Designing a helical minibinder for a MarR family regulator

How can a small protein grip a surface where oily and aromatic side chains lie among charged ones? Covering nonpolar surface releases ordered water, but a polar group buried along the way needs a new partner. That is the problem posed by our target, a MarR family transcriptional regulator from Pseudomonadota. All structures and binding effects here, however believable, are computed rather than measured.

Target sequence: MPNEKRDLSDETVTAWARLVRISQAVLSKVEADLKAADLPPLSWYDALLELERARPDGLRPYQLQERMLLAQYNMSRLTDRLAKAGYIEREDCSDDGRGQILKIDSAGRGLLQRMWPVYRKAIAAHFAEKLDTDETAALSRMLIKLR

Starting binder, 94 residues: QRRRRADRERLRLKVLEFVDVAEDRHRISWFAENRDDGDGDGAEADARLAARLRERLVRLFASFSPEEREELERAAREDPAVRRIVAALRAARQ

Here is the predicted structure of the unmutated complex.
Amino acid sequence: MPNEKRDLSDETVTAWARLVRISQAVLSKVEADLKAADLPPLSWYDALLELERARPDGLRPYQLQERMLLAQYNMSRLTDRLAKAGYIEREDCSDDGRGQILKIDSAGRGLLQRMWPVYRKAIAAHFAEKLDTDETAALSRMLIKLR
Amino acid sequence: QRRRRADRERLRLKVLEFVDVAEDRHRISWFAENRDDGDGDGAEADARLAARLRERLVRLFASFSPEEREELERAAREDPAVRRIVAALRAARQ
């Protein structure tokens, strides 16, 4: 077992540094492609897709935060912006006395449709095309162990 | 003790793989059904990808023992996309 020694190998240090730097660099390239297409940040896509998956019930803000691919520091800022742009609705829960349920609007579903082709192409260019089929499968198997 | 820990970890990773593939399929199939730009080739490519992901889910689901399925049912309670596909696959096996 690797934990018996506790020492970090040269290969472990290199792999760790690459994981951190490359994930940020690839995400930055994807964001740049969205911006170049005059589309909102990937966090908007991420949130809207999770709300689409949660139809018709919707999600509370903490549930949305837990399900999103991208970590969010300020969920209320994100949800405020989405609501002001007309992409989501917020419903008060009367049984609860407090709290909101977030639901995607038809305009938000339209935004998902516009963003996906650009995002799909960015994934292909900056990630998928760099690896062959065996490498992609191996990477996926290794990464799930870290989850 | 070691065997039980290894078995639990194996099950955890198996459930996580199912959840990931179910979520990926949901993302892709929604776009395959909702393209409004006249891009028939893109919609067909997305539909083929969604079909491949569904085939993978069928194989994964069949690999769960009845005991292991309890963990999958727990995941389904927390994730509507997982819930929907588990219900469909269960019905198809009957």

Mutations are always in the binder. Each mutant is built on, and compared with, the baseline, meaning the best design so far.

1. What does His26Trp do in the binder's first helix? The starting design has no reliable docked position, so the histidine has no contacts we can name. Result: The mutation is predicted to be highly advantageous and enters the baseline. Trp26 lies against the target's Leu49, Glu52 and Arg53. Its broad indole ring probably anchors the helix by covering both the leucine and the nonpolar stems of the charged residues.

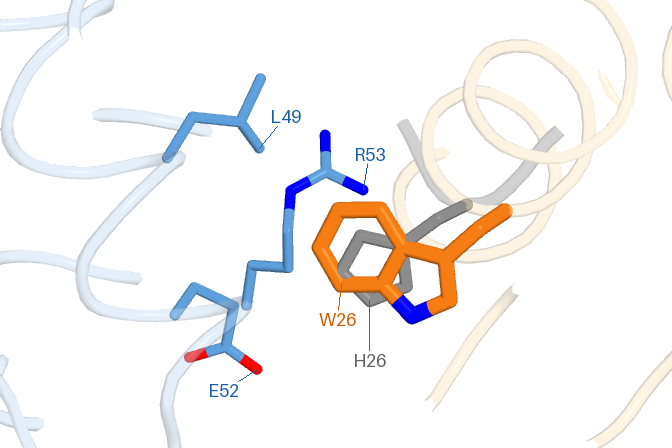
His26Trp beside target Leu49, Glu52 and Arg53, with the old side chain gray, the new one orange and target residues blue. Throughout, dashed lines are the polar contacts of just the one model drawn; only those that persist from model to model count as bonds in the text.

2. What happens with Asn34Ser, farther along that helix? Asn34 meets target Gln113 through a backbone hydrogen bond. Result: Predicted affinity is essentially unchanged, and the baseline stays. Serine rests against Gln113 without that bond, suggesting the bond is dispensable here.

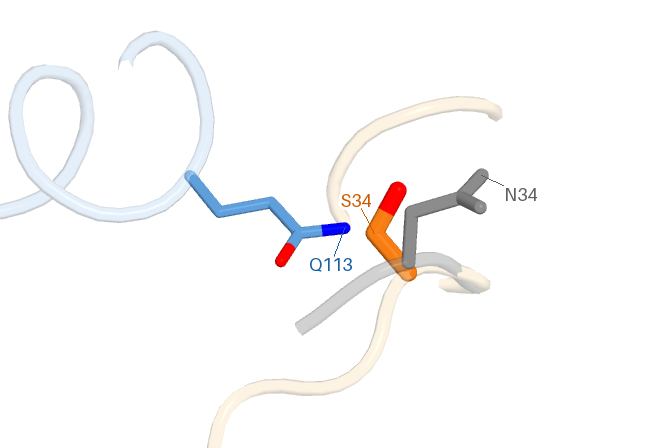
Asn34Ser with target Gln113.

3. How does Glu23Trp/Trp30Arg fare? In the first helix, Glu23 grazes target Arg53, while Trp30 hydrogen-bonds to target Glu52 and lies against it, Arg109, Leu112 and Gln113. Result: The pair is predicted to be severely damaging and is dropped. Trp23 contacts target Leu49 and Arg53. Arg30 forms a salt bridge with Glu52 but brings positive charge near Arg109, and binder Phe31 shifts from target Tyr45 and Leu49 toward Gln113. Losing Trp30's broad contact is a plausible cause, though neither mutation is tested alone.

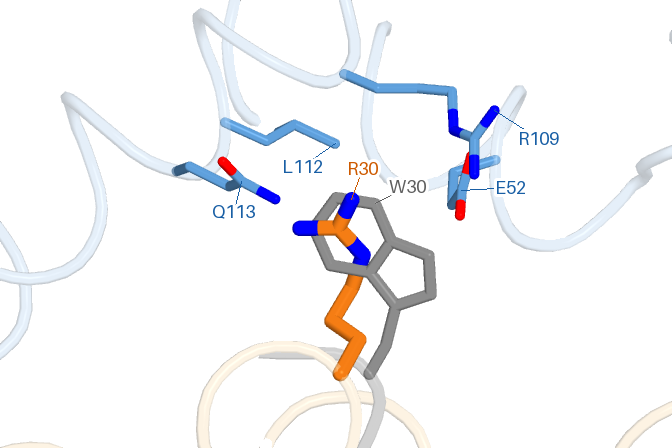
Trp30Arg with target Glu52, Arg109, Leu112 and Gln113.

4. What about Glu23Met/Phe31His? Glu23 only brushes target Arg53, whereas Phe31, two helical turns on, sits against target Tyr45, Leu49, Leu112 and Trp116. Result: Predicted affinity is higher, and both mutations join the baseline. Met23 settles against Arg53. His31 gives up Leu49, keeps the other contacts and hydrogen-bonds to Tyr45, which binder Arg27 now also touches. Methionine may suit the arginine's stem, and histidine offers a ring with polar atoms, but we cannot divide the credit.

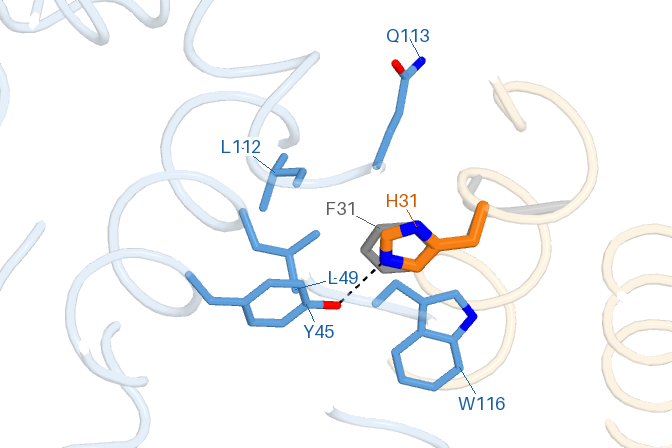
Phe31His with target Tyr45, Leu49, Leu112, Gln113 and Trp116.

5. Does Ala81Glu, in the fourth helix, matter? The alanine lies just within reach of target Arg53. Result: It is predicted to be tolerated, without gain, and is not kept. Glutamate also merely skims the arginine. Opposite charges in the same neighborhood do not guarantee a salt bridge.

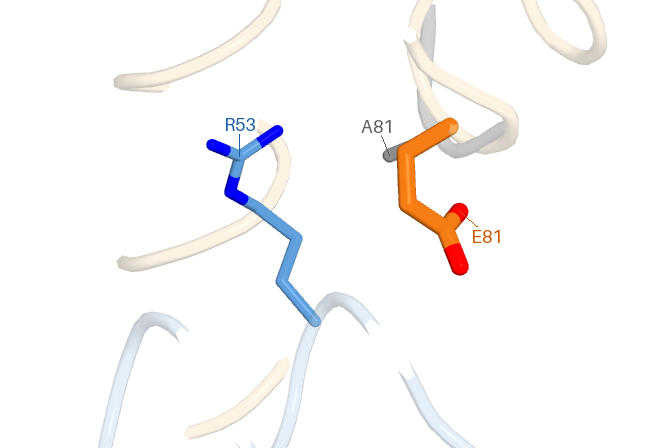
Ala81Glu with target Arg53.

6. What follows from Glu17Phe? This first-helix glutamate rests on Ile144, near the end of the target chain. Result: The mutation is predicted to be harmful, so Glu17 stays. Phenylalanine makes only glancing contact with target Ser140 and Ile144. Elsewhere, binder Arg12 loses its hydrogen bond to the target's Arg147 backbone, and binder Asp79 its salt bridge to target Arg53. The rigid ring may fit poorly enough to shift the binder.

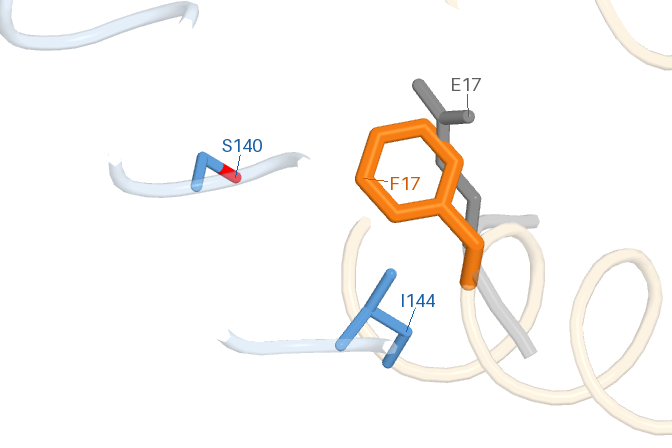
Glu17Phe with target Ser140 and Ile144.

7. How does the second helix respond to Ala45Lys? Binder Ala45 has only a faint contact with target Arg120. Result: Predicted affinity holds roughly level, and the baseline is unchanged. Lysine's contact is just as faint, so the like charges probably stay far enough apart to matter little.

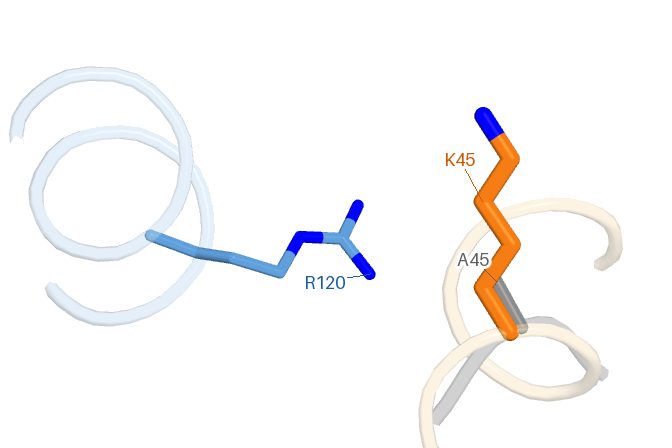
Ala45Lys with target Arg120.

8. What is the effect of Glu78Val in the third helix? The glutamate makes marginal contact with target Arg67. Result: The swap is predicted to be harmless, but is not adopted. Valine is equally peripheral, suggesting that the negative charge contributes little.

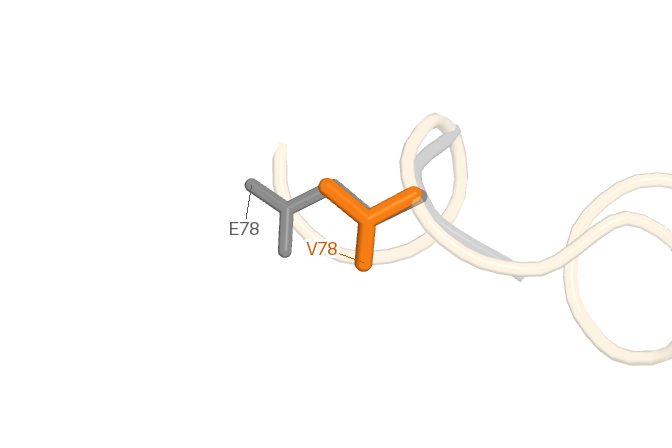
Glu78Val, with no target residue close enough to be drawn.

9. What if we reverse a charge with Arg27Glu? Arg27, in the first helix, leans on target Tyr45 and Leu49. Result: The reversal is predicted to be tolerated, with no advantage, and Arg27 remains. Glutamate keeps both contacts and hydrogen-bonds to Tyr45, while binder Met23 gains a backbone hydrogen bond with target Arg53. However, binder His31 packs less closely with Tyr45, and the binder's Asp79 salt bridge disappears. Gains and losses may cancel.

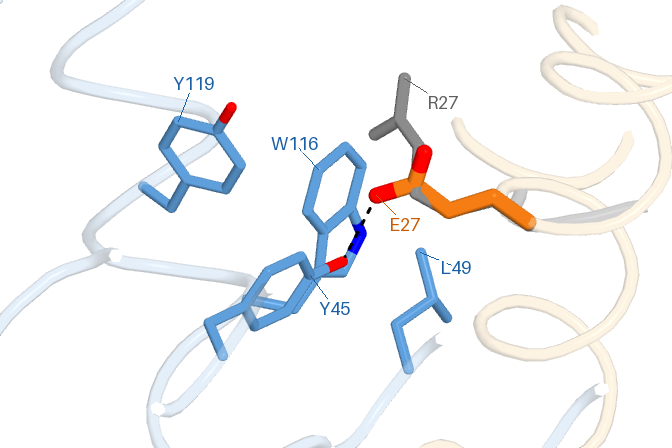
Arg27Glu with target Tyr45, Leu49, Trp116 and Tyr119.

10. And Ala45Ile, which puts a branched hydrocarbon where the binder's alanine grazes target Arg120? Result: Predicted affinity scarcely moves, so alanine stays. Isoleucine gets no firmer hold on Arg120. With small, charged and oily residues behaving alike, this position appears to lie at the interface's fringe.

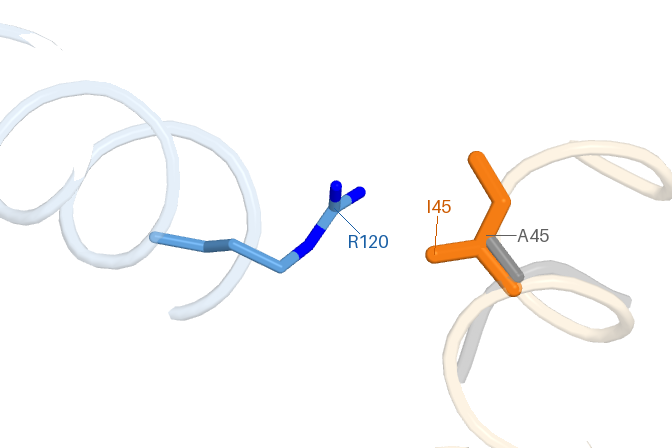
Ala45Ile with target Arg120.

11. Where does Trp30Lys/Asn34Ser lead? Trp30 spans target Glu52, Arg109, Leu112 and Gln113, hydrogen-bonding to the glutamate, and Asn34 has its backbone hydrogen bond with Gln113. Result: Predicted affinity is far lower, and the mutant is discarded. No dependable binding arrangement emerges. Since Asn34Ser alone made little difference on an earlier baseline, suspicion falls on Lys30. Like arginine, it replaces a broad ring with a flexible, positive chain.

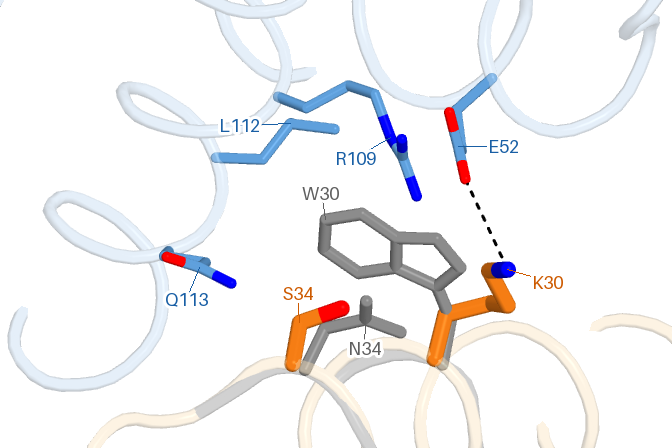
Trp30Lys/Asn34Ser with target Glu52, Arg109, Leu112 and Gln113.

12. What do we expect of Asn34Thr/Asp46Ser? Asn34 has the backbone bond with target Gln113. Asp46, in the second helix, touches and hydrogen-bonds to target Trp116 and forms a salt bridge with target Arg120. Result: The combination is predicted to be very harmful and is rejected. Thr34 keeps the backbone bond and adds another hydrogen bond to Gln113. Ser46 still bonds to Trp116 but loses the packing and the salt bridge, and binder Arg12 releases target Arg147. Removing the carboxylate is the likelier cause, although threonine cannot be cleared.

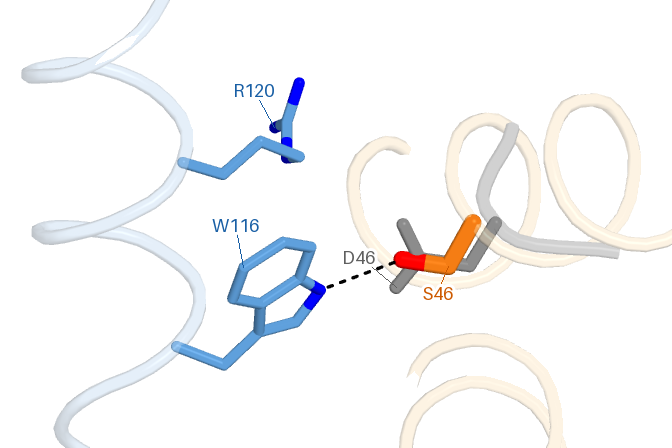
Asp46Ser with target Trp116 and Arg120.

13. How does His31Ile compare? The histidine nestles among target Tyr45, Leu112 and Trp116, hydrogen-bonding to the tyrosine. Result: Isoleucine is predicted to be strongly damaging, and His31 is retained. The binder no longer docks convincingly. Phenylalanine docked without a side-chain hydrogen bond, so the trouble is probably shape, with a branched chain replacing a flat ring.

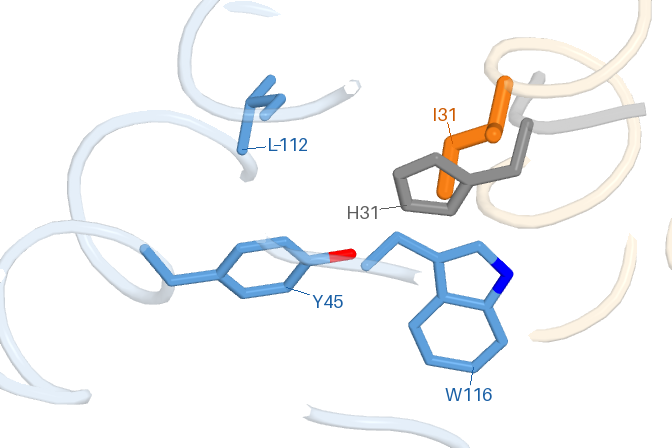
His31Ile with target Tyr45, Leu112 and Trp116.

14. What comes of Glu17Gln/Arg35Ala? Glu17 lies on target Ile144, and Arg35, in the loop after the first helix, sits near the like charge of target Arg120. Result: Together they are predicted to be harmless, and neither is carried forward. Gln17 only brushes Ile144, and Ala35 has no lasting target contact. Binder Asp39 now touches target Pro117 and pairs with Arg120, while binder Arg27 leaves target Tyr45. Better charge pairing may be offset by looser packing.

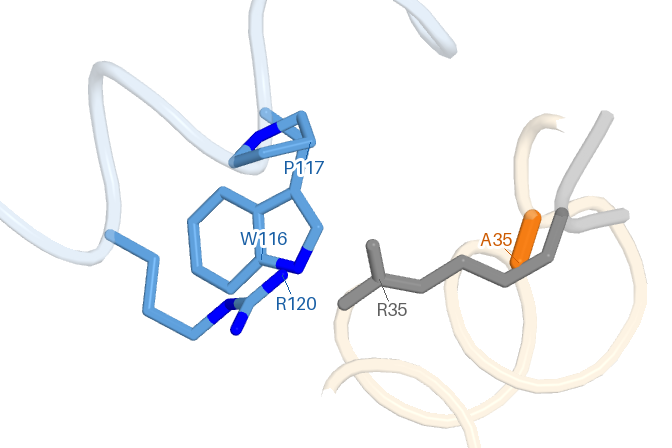
Arg35Ala with target Trp116, Pro117 and Arg120.

15. Does branching matter in Ile28Leu? This first-helix isoleucine presses against target Trp116. Result: Predicted affinity is about the same, and Ile28 stays. Leucine covers Trp116 too, though binder Arg27 slips off target Tyr45. Either hydrocarbon shape seems adequate against this ring.

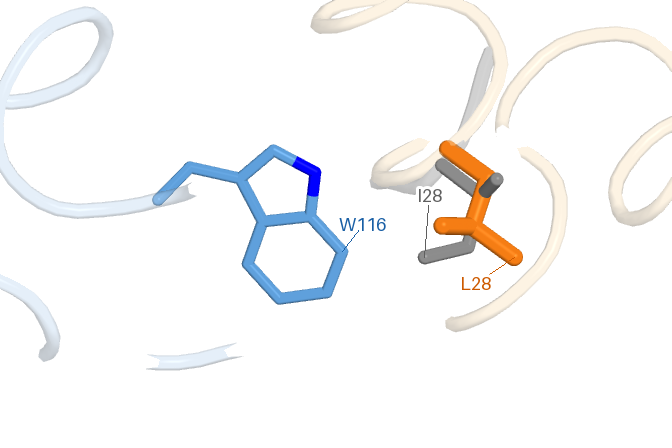
Ile28Leu with target Trp116.

16. What does Arg27Trp change, where the arginine lies along target Tyr45 and Leu49? Result: The mutation is predicted to be helpful and becomes part of the baseline. Trp27 hydrogen-bonds to Tyr45 and contacts Leu49 and target Trp116. Glutamate also bonded to Tyr45 without net benefit, so the gain more likely comes from the large ring reaching across to Trp116.

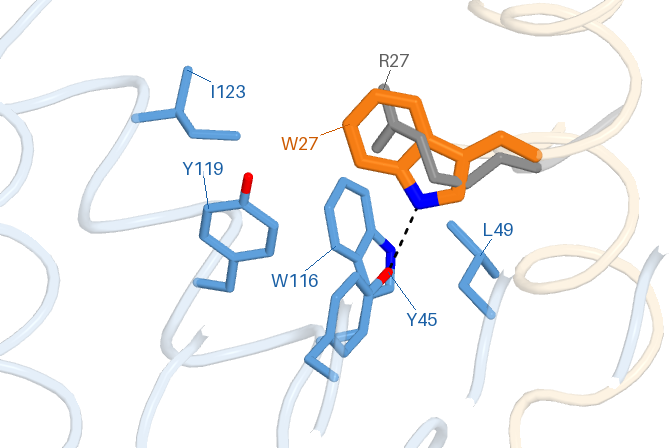
Arg27Trp with target Tyr45, Leu49, Trp116, Tyr119 and Ile123.

17. What happens with His31Asp? The histidine's ring hydrogen-bonds to target Tyr45 and fits against it, Leu112 and Trp116. Result: Predicted affinity is much lower, so histidine stays. The mutant finds no credible docked position. Aspartate can accept hydrogen bonds, but like isoleucine it lacks a ring, and its charge is probably costly to bury among these neighbors.

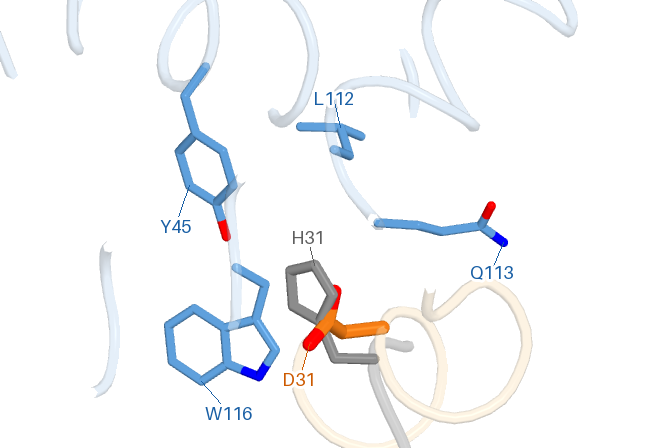
His31Asp, laid onto the earlier design's pose, with target Tyr45, Leu112, Gln113 and Trp116.

18. What does Pro80Arg do in the fourth helix, where the proline has no persistent target contact? Result: It is predicted to be tolerated, leaving the baseline as it is. Arg80 forms a salt bridge with target Asp57, and binder Asp79 gains one with target Arg67. Meanwhile, binder Leu13 and Leu16 lose contact with target Lys145 and Ile144, respectively, perhaps offsetting the new ion pairs.

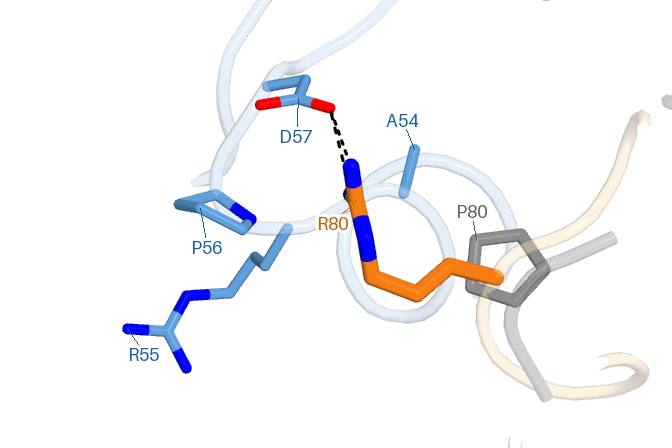
Pro80Arg with target Ala54, Arg55, Pro56 and Asp57.

The best design overall is mutant 16, carrying Glu23Met/His26Trp/Arg27Trp/Phe31His. Its predicted affinity is far higher than that of the starting design, and its interface is modelled with confidence.

Final binder: QRRRRADRERLRLKVLEFVDVAMDRWWISWHAENRDDGDGDGAEADARLAARLRERLVRLFASFSPEEREELERAAREDPAVRRIVAALRAARQ

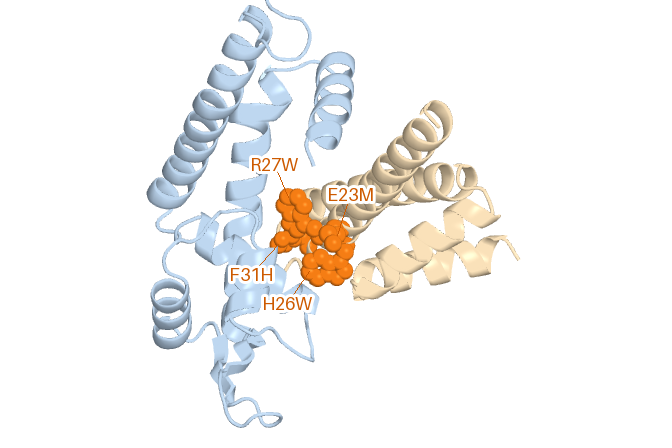
The final complex, with the target pale blue, the binder pale orange and side chains that differ from the start as orange spheres.

So what does this target want? The predictions favor an aromatic face on the binder's first helix: Trp26 against target Leu49, Glu52 and Arg53; Trp27 reaching target Tyr45, Leu49 and Trp116; and Trp30 spanning target Glu52, Arg109, Leu112 and Gln113. Binder position 31 appears to need a flat ring, with histidine also bonding to Tyr45. Beside these, binder Met23 rests on Arg53, and either isoleucine or leucine at binder position 28 covers Trp116.

Around that core, the models favor keeping binder Asp46 paired with target Arg120. They also place binder Asp79 with target Arg53, and binder Arg12, Leu13, Leu16 and Asp20 along the target's Ile144, Lys145 and Arg147, though none of these five is mutated. The predictions argue against isoleucine or aspartate at binder position 31, phenylalanine at 17 and, on the evidence of double mutants, a positive chain at 30 or serine at 46. The substitutions tried at the binder's fringe, positions 45, 78, 80 and 81, offer no predicted gain, even when they add salt bridges.